Student: This site on bacterial TsaE, a tRNA threonylcarbamoyladenosine biosynthesis protein, sets a greasy helix beside charged side chains and open backbone groups. How can a 64-residue minibinder cover the hydrophobic part while satisfying the polar rim?

The target sequence is: MGIVSFATTPVLLARFFHVLCRIHNVRKTVEFFCNSPEETEAIARAIAGILRSGDVVSLEGELGSGKTFFTRAVAKALGYAERVTSPTFVLEKRYPLPDNSRGLTLIAHYDLYRLDSYAELADIGFEDLPEGAVALVEWGDRFLTELPPEVIRVIFTITDATSRRVRIECDEERARELTKQQAPGVGVTPER

The starting binder is: SQEERYEAMLELARAVVEAFQAGDQRGFVRAAKRLLRTPMFRRYYEKRGGYAEMMEYLDELERQ

Predicted starting complex, target first:
Amino acid sequence: MGIVSFATTPVLLARFFHVLCRIHNVRKTVEFFCNSPEETEAIARAIAGILRSGDVVSLEGELGSGKTFFTRAVAKALGYAERVTSPTFVLEKRYPLPDNSRGLTLIAHYDLYRLDSYAELADIGFEDLPEGAVALVEWGDRFLTELPPEVIRVIFTITDATSRRVRIECDEERARELTKQQAPGVGVTPER
Amino acid sequence: SQEERYEAMLELARAVVEAFQAGDQRGFVRAAKRLLRTPMFRRYYEKRGGYAEMMEYLDELERQ
């Protein structure tokens, strides 16, 4: 067999295995049991603390489960001081971020509830967000297989009027960081 | 459903890693090709480049 590409093949394999390691570890689950909006907000601060440029976060759960509240809390934790509302009808809103040590410049906030096809999301530049951007995608599970393999999943289950279970699926490194940054008094139940 | 296809993709990823660690070249090639054809991986590599090159590499391994 001839070698197809002397310089390309090792890079392609390294990239392939890099992505594999991340999605293999996406099944790391950290659960938080939040008995109040304040405790859910503490989880949002923890997520904000681990976000990196290019991250996509899928926010999943039924209507009223806290997806927009969570987005607002993440934005606040990253220094965005203005109003955050769901972009249900406009699909996307962008929140510029102040300077920070992690190089995050922008939150791109999406709501896919009314989306008819993934092509509509791609057409508005979802796949071409600028460096320093992070995407927070409400109803991301509607198009889960169209999102990047490294998607961070945040899944809300309503357990009571003011209580939520927040399940986060991400790689092992992120899961360890989340555990270290959790707010005091919030329960952590690792699964898998 | 979306969830079922996502879980299937994760299982393919595990199969690729397991075949690679076991030295099972045929299993690796088969699982890797299936994984690359999933929407998540196809889109990821088509956008970043290298999808066709990776598939060609796997085809060559298969011929060994």
């Amino acid at each position: 067999m001839g070698i197809v590409s002397f310089a390309t093949t090792p890079v392609l394999l390294a990239r392939f295995f890099h992505v594999l390691c991340r999605i293999h570890n996406v099944r790391k689950t950290v659960e938080f049991f939040c008995n109040s909006p304040e405790e859910t907000e503490a989880i949002a601060r923890a997520i904000a603390g681990i976000l990196r440029s290019g991250d996509v976060v899928s926010l999943e759960g039924e209507l009223g489960s806290g997806k927009t509240f969570f987005t607002r809390a993440v934005a606040k934790a990253l220094g965005y001081a203005e109003r955050v509302t769901s972009p249900t009808f406009v699909l996307e809103k962008r929140y510029p971020l102040p300077d920070n040590s992690r190089g995050l410049t922008l939150i791109a906030h999406y709501d896919l509830y009314r989306l008819d096809s993934y092509a509509e999301l791609a057409d508005i530049g979802f796949e071409d967000l600028p460096e320093g951007a992070v995407a927070l995608v409400e109803w991301g599970d509607r198009f889960l297989t169209e999102l990047p393999p490294e998607v961070i999943r945040v899944i809300f289950t309503i357990t009571d009027a003011t209580s939520r279970r927040v399940r986060i699926e991400c790689d092992e490194e992120r899961a360890r960081e989340l555990t270290k940054q959790q707010a005091p008094g919030v329960g952590v139940t690792p699964e898998r | 459903s979306q969830e079922e296809r996502y879980e299937a993709m994760l299982e393919l990823a595990r199969a690729v890693v397991e075949a690679f660690q076991a030295g099972d070249q045929r299993g690796f090639v088969r699982a890797a090709k299936r994984l690359l054809r999933t929407p998540m991986f196809r889109r990821y590599y088509e956008k970043r480049g290298g999808y066709a090159e990776m598939m060609e590499y796997l085809d060559e391994l298969e011929r060994q």

Tutor: We can compare each variant with the working design, the best one so far. All structures and binding changes here come from computed predictions of the interface, and none is measured.

Student: The binder's Tyr44, in helix 3, rests against target Val19. What does Y44F do?

Tutor: It is predicted to be neutral, so the working design stays. Phe44 touches target Arg15 and Val19, while the backbone of binder Gly49 loses its hydrogen bond to Arg15. The hydroxyl seems dispensable here.

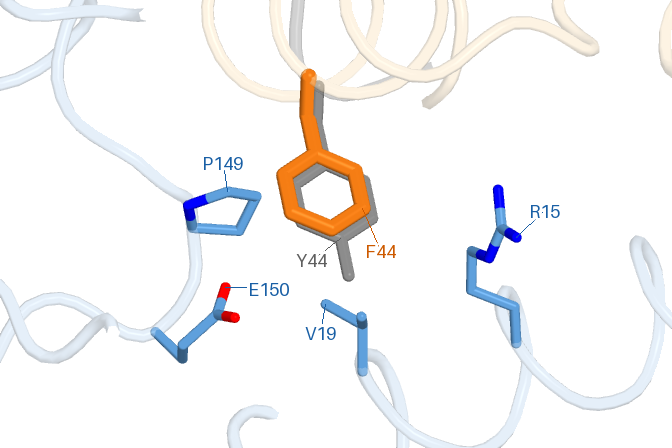
Y44F is shown with the old side chain in gray, the new one in orange, and target Arg15, Val19, Pro149 and Glu150 in blue. Dashes in these pictures mark polar contacts in a single prediction; the text follows the consensus of the predictions, so the two can differ.

Student: What about R5A+A13F+E60K? Binder Arg5 grazes target Thr145, Ala13 touches target Ile23, and Glu60 has no steady partner.

Tutor: This variant is expected to be a weaker binder and is dropped. It cannot be placed reliably on the target. A bulky ring at position 13 might crowd the target helix, but any of the mutations could be responsible.

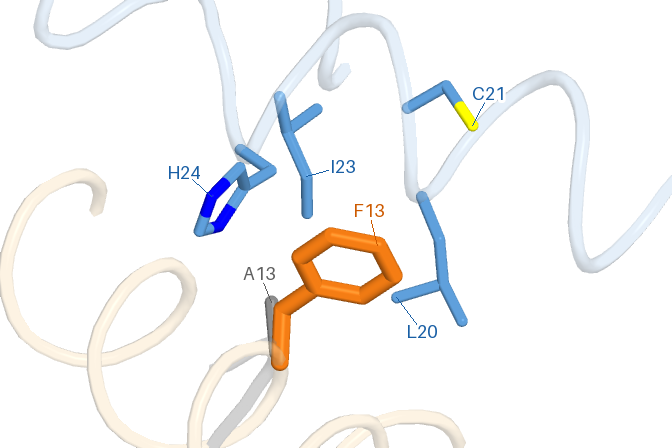
A13F is laid onto the earlier design's pose, beside target Leu20, Cys21, Ile23 and His24.

Student: Glu53, in binder helix 4, only brushes target Leu12. How does E53W fare?

Tutor: It scores about level with the working design and is not kept. Trp53 does lie against Leu12, so added hydrophobic contact at this spot appears to be worth little.

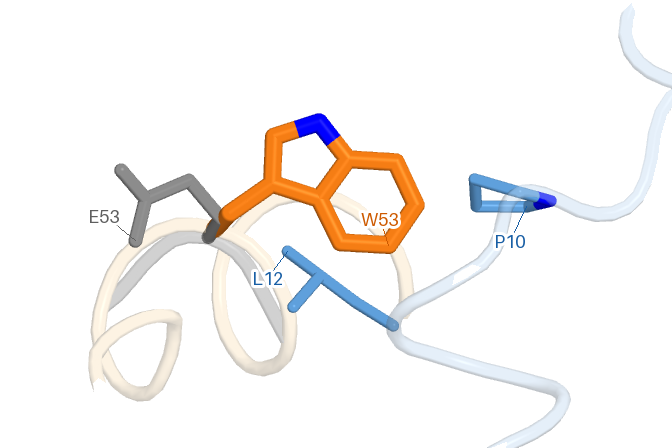
E53W is shown with target Pro10 and Leu12.

Student: In Y6N+Y44F+R48Q, the original Tyr6 leans on target Leu144, Tyr44 meets target Val19, and Arg48 hardly reaches target Arg15. What happens?

Tutor: The combination is predicted to be deleterious and is discarded. No dependable pose emerges. Since Y44F alone is neutral, suspicion falls on the other mutations, perhaps on losing the aromatic cover over Leu144.

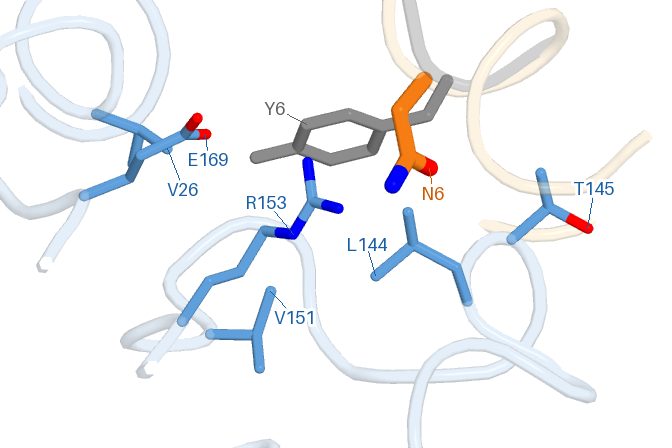
Y6N is overlaid on the earlier design's pose, among target Val26, Leu144, Thr145, Val151, Arg153 and Glu169.

Student: E3R+R5E+Y6M alters the start of helix 1. Binder Glu3 forms a salt bridge with target Arg153 and lies near target Glu60, while Arg5 skims target Thr145 and Tyr6 covers target Leu144. What is the result?

Tutor: It scores below the working design, which stays. Its placement is too uncertain to read contacts from. Tyr6 is again replaced in a losing variant, which suggests that its ring matters without isolating it.

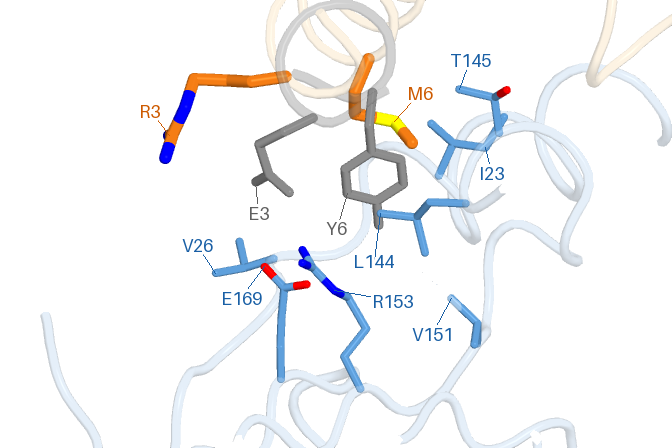
Y6M and E3R are shown with target Ile23, Val26, Leu144, Thr145, Val151, Arg153 and Glu169.

Student: And A13V+Y45Q+G50H? Ala13 touches target Ile23, and the loop residue Gly50 grazes target Leu12. Tyr45 contacts target Arg15 and Phe16, hydrogen bonding to the latter's backbone.

Tutor: Predicted binding is about the same, and the mutations are not kept. The pose shifts. Val13 reaches target Leu20, Ile23 and His24, His50 meets Leu12, and Gln45 touches Phe16 without the hydrogen bond. Binder Val16, Phe28 and Ala32 leave Phe16, so gains and losses may cancel.

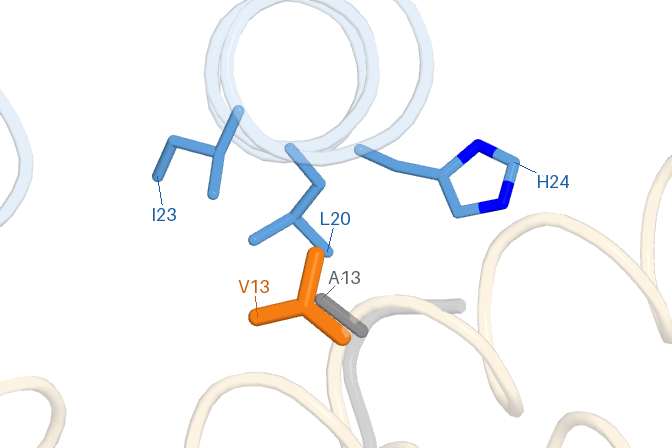
A13V is shown with target Leu20, Ile23 and His24.

Student: Binder Leu10, in helix 1, sits against target Ile23 and Arg27. What follows from L10A?

Tutor: The mutation is predicted to be neutral, and Leu10 stays. Ala10 scarcely reaches Ile23, but binder Ala13 picks up target His24 and binder Phe41 picks up target Leu20. Small adjustments may compensate for the missing bulk.

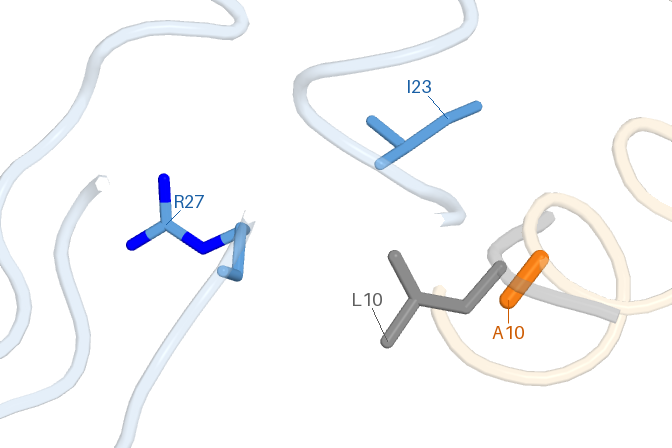
L10A is shown with target Ile23 and Arg27.

Student: What does A13V do alone, replacing the alanine against target Ile23?

Tutor: It scores much like the working design and is not adopted. Valine again adds target Leu20 and His24. There seems to be room for a somewhat larger side chain, with no evident reward for filling it.

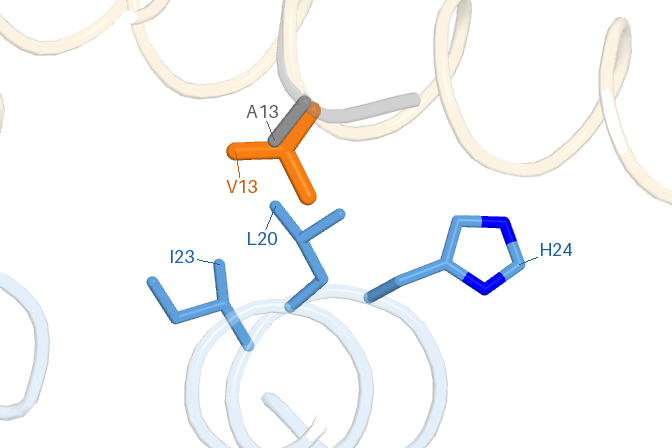
A13V is shown on its own, facing target Leu20, Ile23 and His24.

Student: And E3R alone, at the glutamate that pairs with target Arg153 near target Glu60?

Tutor: It is expected to bind about equally well, so Glu3 remains. Arg3 sits near the like charges of target Arg153 and Arg167, apparently at little net cost. The salt bridge seems unnecessary, and this reversal alone does not explain the loss with E3R+R5E+Y6M.

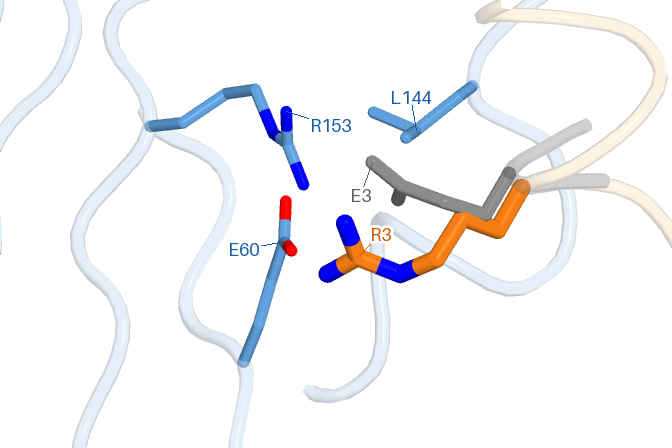
E3R is shown with target Glu60, Leu144 and Arg153.

Student: How about E7D+F28L+L35E? Glu7 pairs with target Arg27. In binder helix 2, Phe28 contacts target Phe16 and Phe17, and Leu35 contacts target Phe16 and Leu20.

Tutor: This variant is predicted to bind more weakly and is set aside. It has no trustworthy pose. Burying a carboxylate against hydrophobic residues is usually costly, so L35E is a plausible cause, though the smaller Leu28 could contribute.

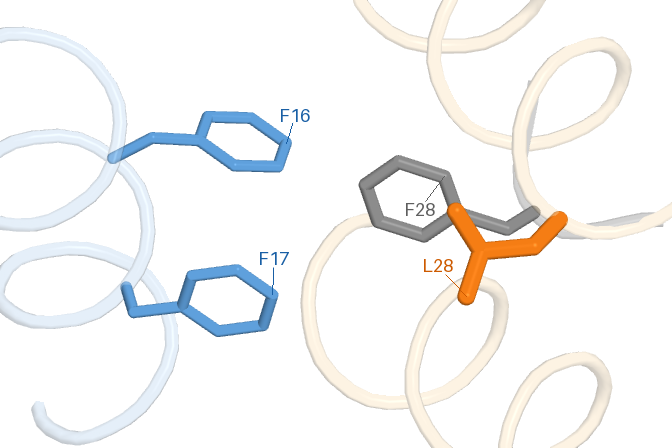
F28L is superimposed on the earlier design's pose, next to target Phe16 and Phe17.

Student: In A13M+K47R+E60A, Ala13 starts against target Ile23, Lys47 only skims target Glu127 and Asp128, and binder Glu60 has no lasting contact. Does anything change?

Tutor: Together they are predicted to be neutral and are not carried forward. Met13 spans target Leu20, Ile23 and His24, and Arg47 rests on Glu127. Binder Val16 and Phe28 lose target Phe16, which may offset those additions.

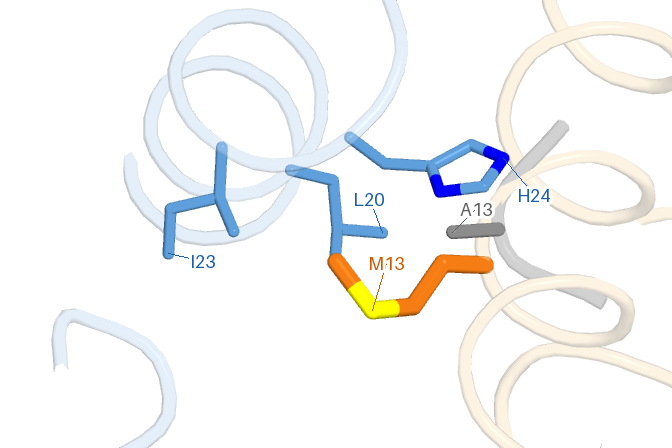
A13M is shown with target Leu20, Ile23 and His24.

Student: Arg5, in binder helix 1, makes only glancing contact with target Thr145. What does R5D do?

Tutor: It is predicted to bind far more tightly and becomes the working design. Asp5 settles against Thr145. Binder Gln2 gains a hydrogen bond to the backbone of target Arg142, Glu7 pairs with target Lys28, and Leu10 reaches target Val26, although binder Phe28 and Ala32 leave target Phe16.

A short acidic residue suits the first turns of a helix and may help this end seat against the target. That is an inference: alanine and glutamate here appear only alongside other mutations, so they give no clean comparison.

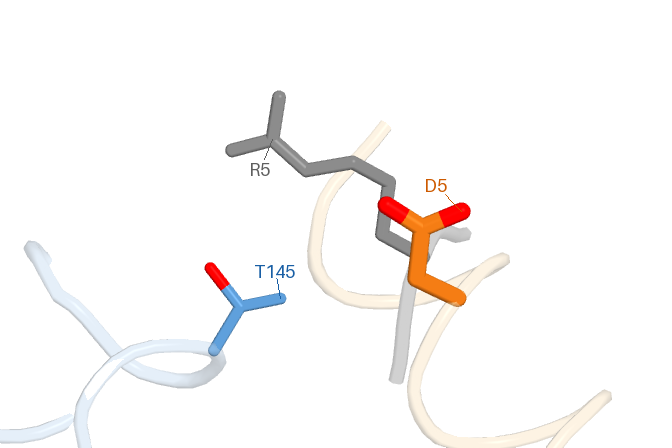
R5D is shown with target Thr145.

Student: On that background, what about E11D+V17P+M54F? Glu11 has no steady partner, Val17 touches target Leu20 and His24, and Met54 lies against target Leu12, Leu13 and Phe16.

Tutor: The variant scores far below the working design and is rejected. Pro17 only brushes target Phe17, Leu20 and His24, while Phe54 keeps methionine's partners and Asp11 has none. Proline lacks a backbone amide hydrogen and may distort helix 1, but M54F could also contribute.

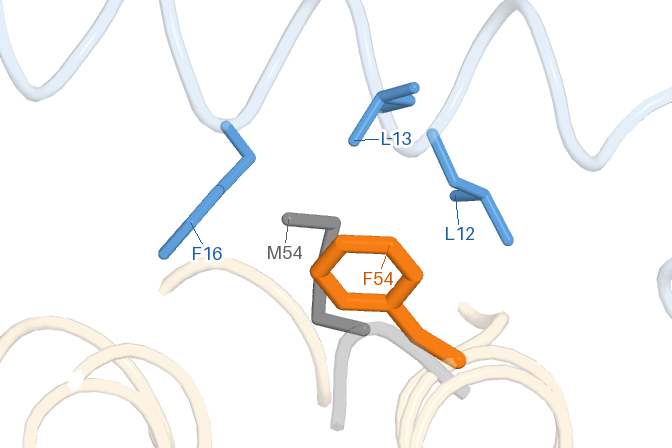
M54F is shown with target Leu12, Leu13 and Phe16.

Student: And E7D+E11D+K47R? Glu7 now pairs with target Lys28 near target Glu169, and Glu11 remains free. Lys47 touches target Tyr118, forms a salt bridge with target Glu127 and hydrogen bonds to the backbone of target Glu146.

Tutor: This is expected to be a stronger binder, and all three mutations enter the working design. Arg47 keeps lysine's contacts and adds a salt bridge to Glu146. Asp7 holds Lys28 without lying close to Glu169, though binder Glu3 now does, and Asp11 has no steady contact.

Arginine's broad charged group may suit the paired acids, and the shorter Asp7 may ease repulsion. Neither can take sole credit, and each has appeared in a combination that brought no gain.

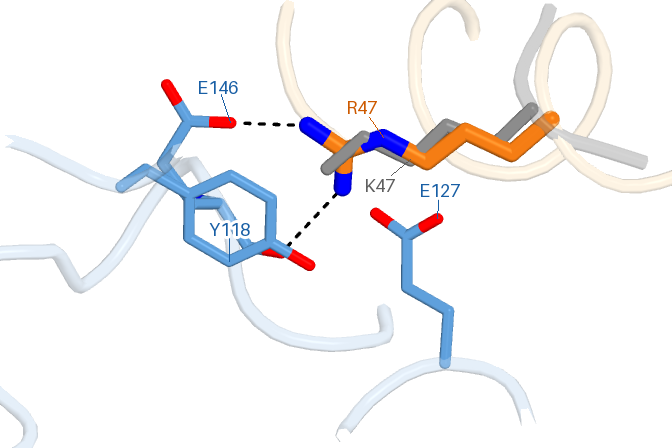
K47R is shown with target Tyr118, Glu127 and Glu146.

Student: What comes of M40S+Y51H+M54F? Met40, in helix 3, lies on target Thr145 and Pro149, Tyr51 has no regular contact, and Met54 covers target Leu12, Leu13 and Phe16.

Tutor: The set is predicted to be strongly deleterious and is not kept. Ser40 still touches Pro149 and hydrogen bonds to the backbone of target Thr145 and Leu147. His51 stays free, and Phe54 retains the same neighbours. The new bonds may not repay the lost hydrophobic bulk, or the cost may lie with Phe54.

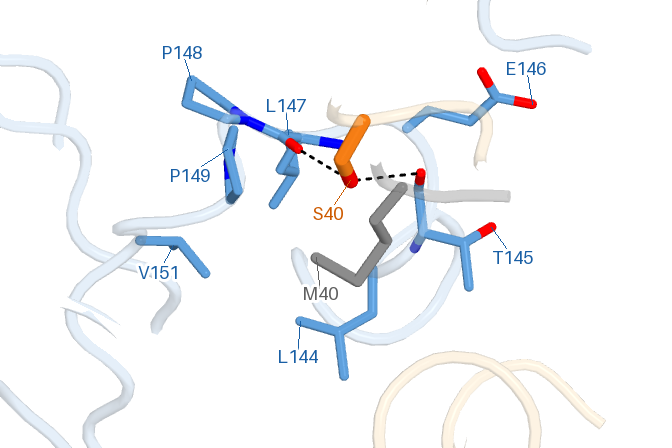
M40S is shown with target Leu144, Thr145, Glu146, Leu147, Pro148, Pro149 and Val151.

Student: How does Y6R+A52D+M54F compare? Tyr6 now contacts target Leu144 and Arg153, Ala52 has no steady partner, and Met54 sits on the same hydrophobic patch.

Tutor: It is predicted to bind far more weakly, so the working design stands. Arg6 keeps tyrosine's partners, pairs with target Glu169 and hydrogen bonds to the backbone of target Pro149, but it puts positive charge beside Arg153. Asp52 is free, and Phe54 stays on the patch. Repulsion, the lost tyrosine ring or Phe54 could each matter.

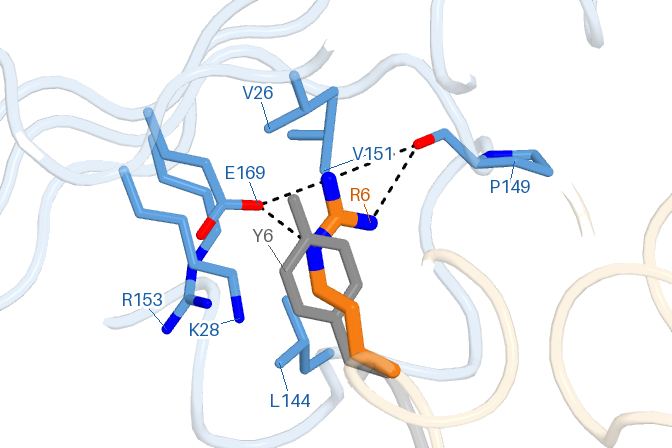
Y6R is shown with target Val26, Lys28, Leu144, Pro149, Val151, Arg153 and Glu169.

Student: What about Y44F+G50L+M54F? Tyr44 touches target Val19 and Pro149, Gly50 grazes target Leu12, and Met54 meets target Leu12, Leu13 and Phe16.

Tutor: This variant is expected to be a much weaker binder and is dropped. The binder shifts, Phe44 loses steady contact, Leu50 meets Leu12, and Phe54 keeps the patch. Binder Gln2 loses its hydrogen bond to target Arg142.

Replacing a loop glycine may strain the backbone. Still, every variant containing M54F scores far below its working design, which suggests that a rigid ring fits less well than flexible methionine. The contacts at that position do not explain it, and M54F never appears alone.

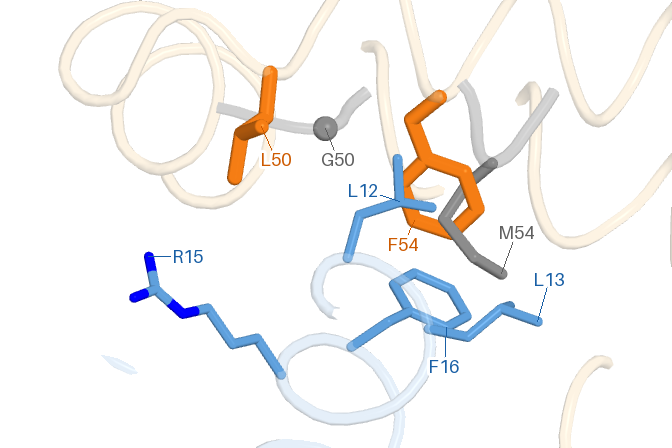
M54F and G50L are shown with target Leu12, Leu13, Arg15 and Phe16.

Student: Which design comes out best overall?

Tutor: The one carrying R5D+E7D+E11D+K47R, which is predicted to bind far more tightly than the start and has a confidently modelled interface.

Its sequence is: SQEEDYDAMLDLARAVVEAFQAGDQRGFVRAAKRLLRTPMFRRYYERRGGYAEMMEYLDELERQ

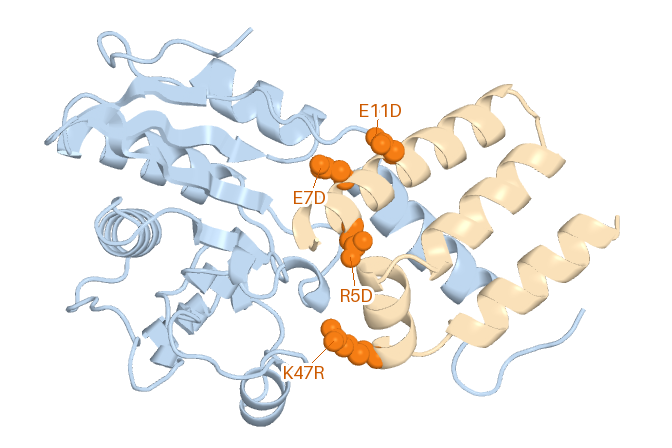
The final complex is shown with the target in pale blue, the binder in pale orange, and the side chains changed by R5D+E7D+E11D+K47R as orange spheres.

Student: So what does this target want from a binder?

Tutor: The predictions favor a hydrophobic face over the target helix bearing Phe16, Phe17, Val19, Leu20 and Ile23. Binder Val16, Val17, Phe20, Phe28, Leu35, Leu36 and Phe41 supply much of it, with Met54 extending to target Leu12 and Leu13. Binder Tyr6 covers target Leu144, and Met40 covers target Pro149. Extra bulk at binder positions 13 and 53 brings no predicted gain.

The improvements come at the polar rim. The clearest is aspartate at binder position 5, near where Gln2 hydrogen bonds to the target backbone. Aspartate at 7, facing target Lys28, and arginine at 47, between target Glu127 and Glu146, are favored as a set with Asp11.

The predictions argue against phenylalanine at binder position 54 and, more tentatively, against replacing Tyr6, putting proline within helix 1 or placing a charge at position 35. All of those warnings rest on combined mutations.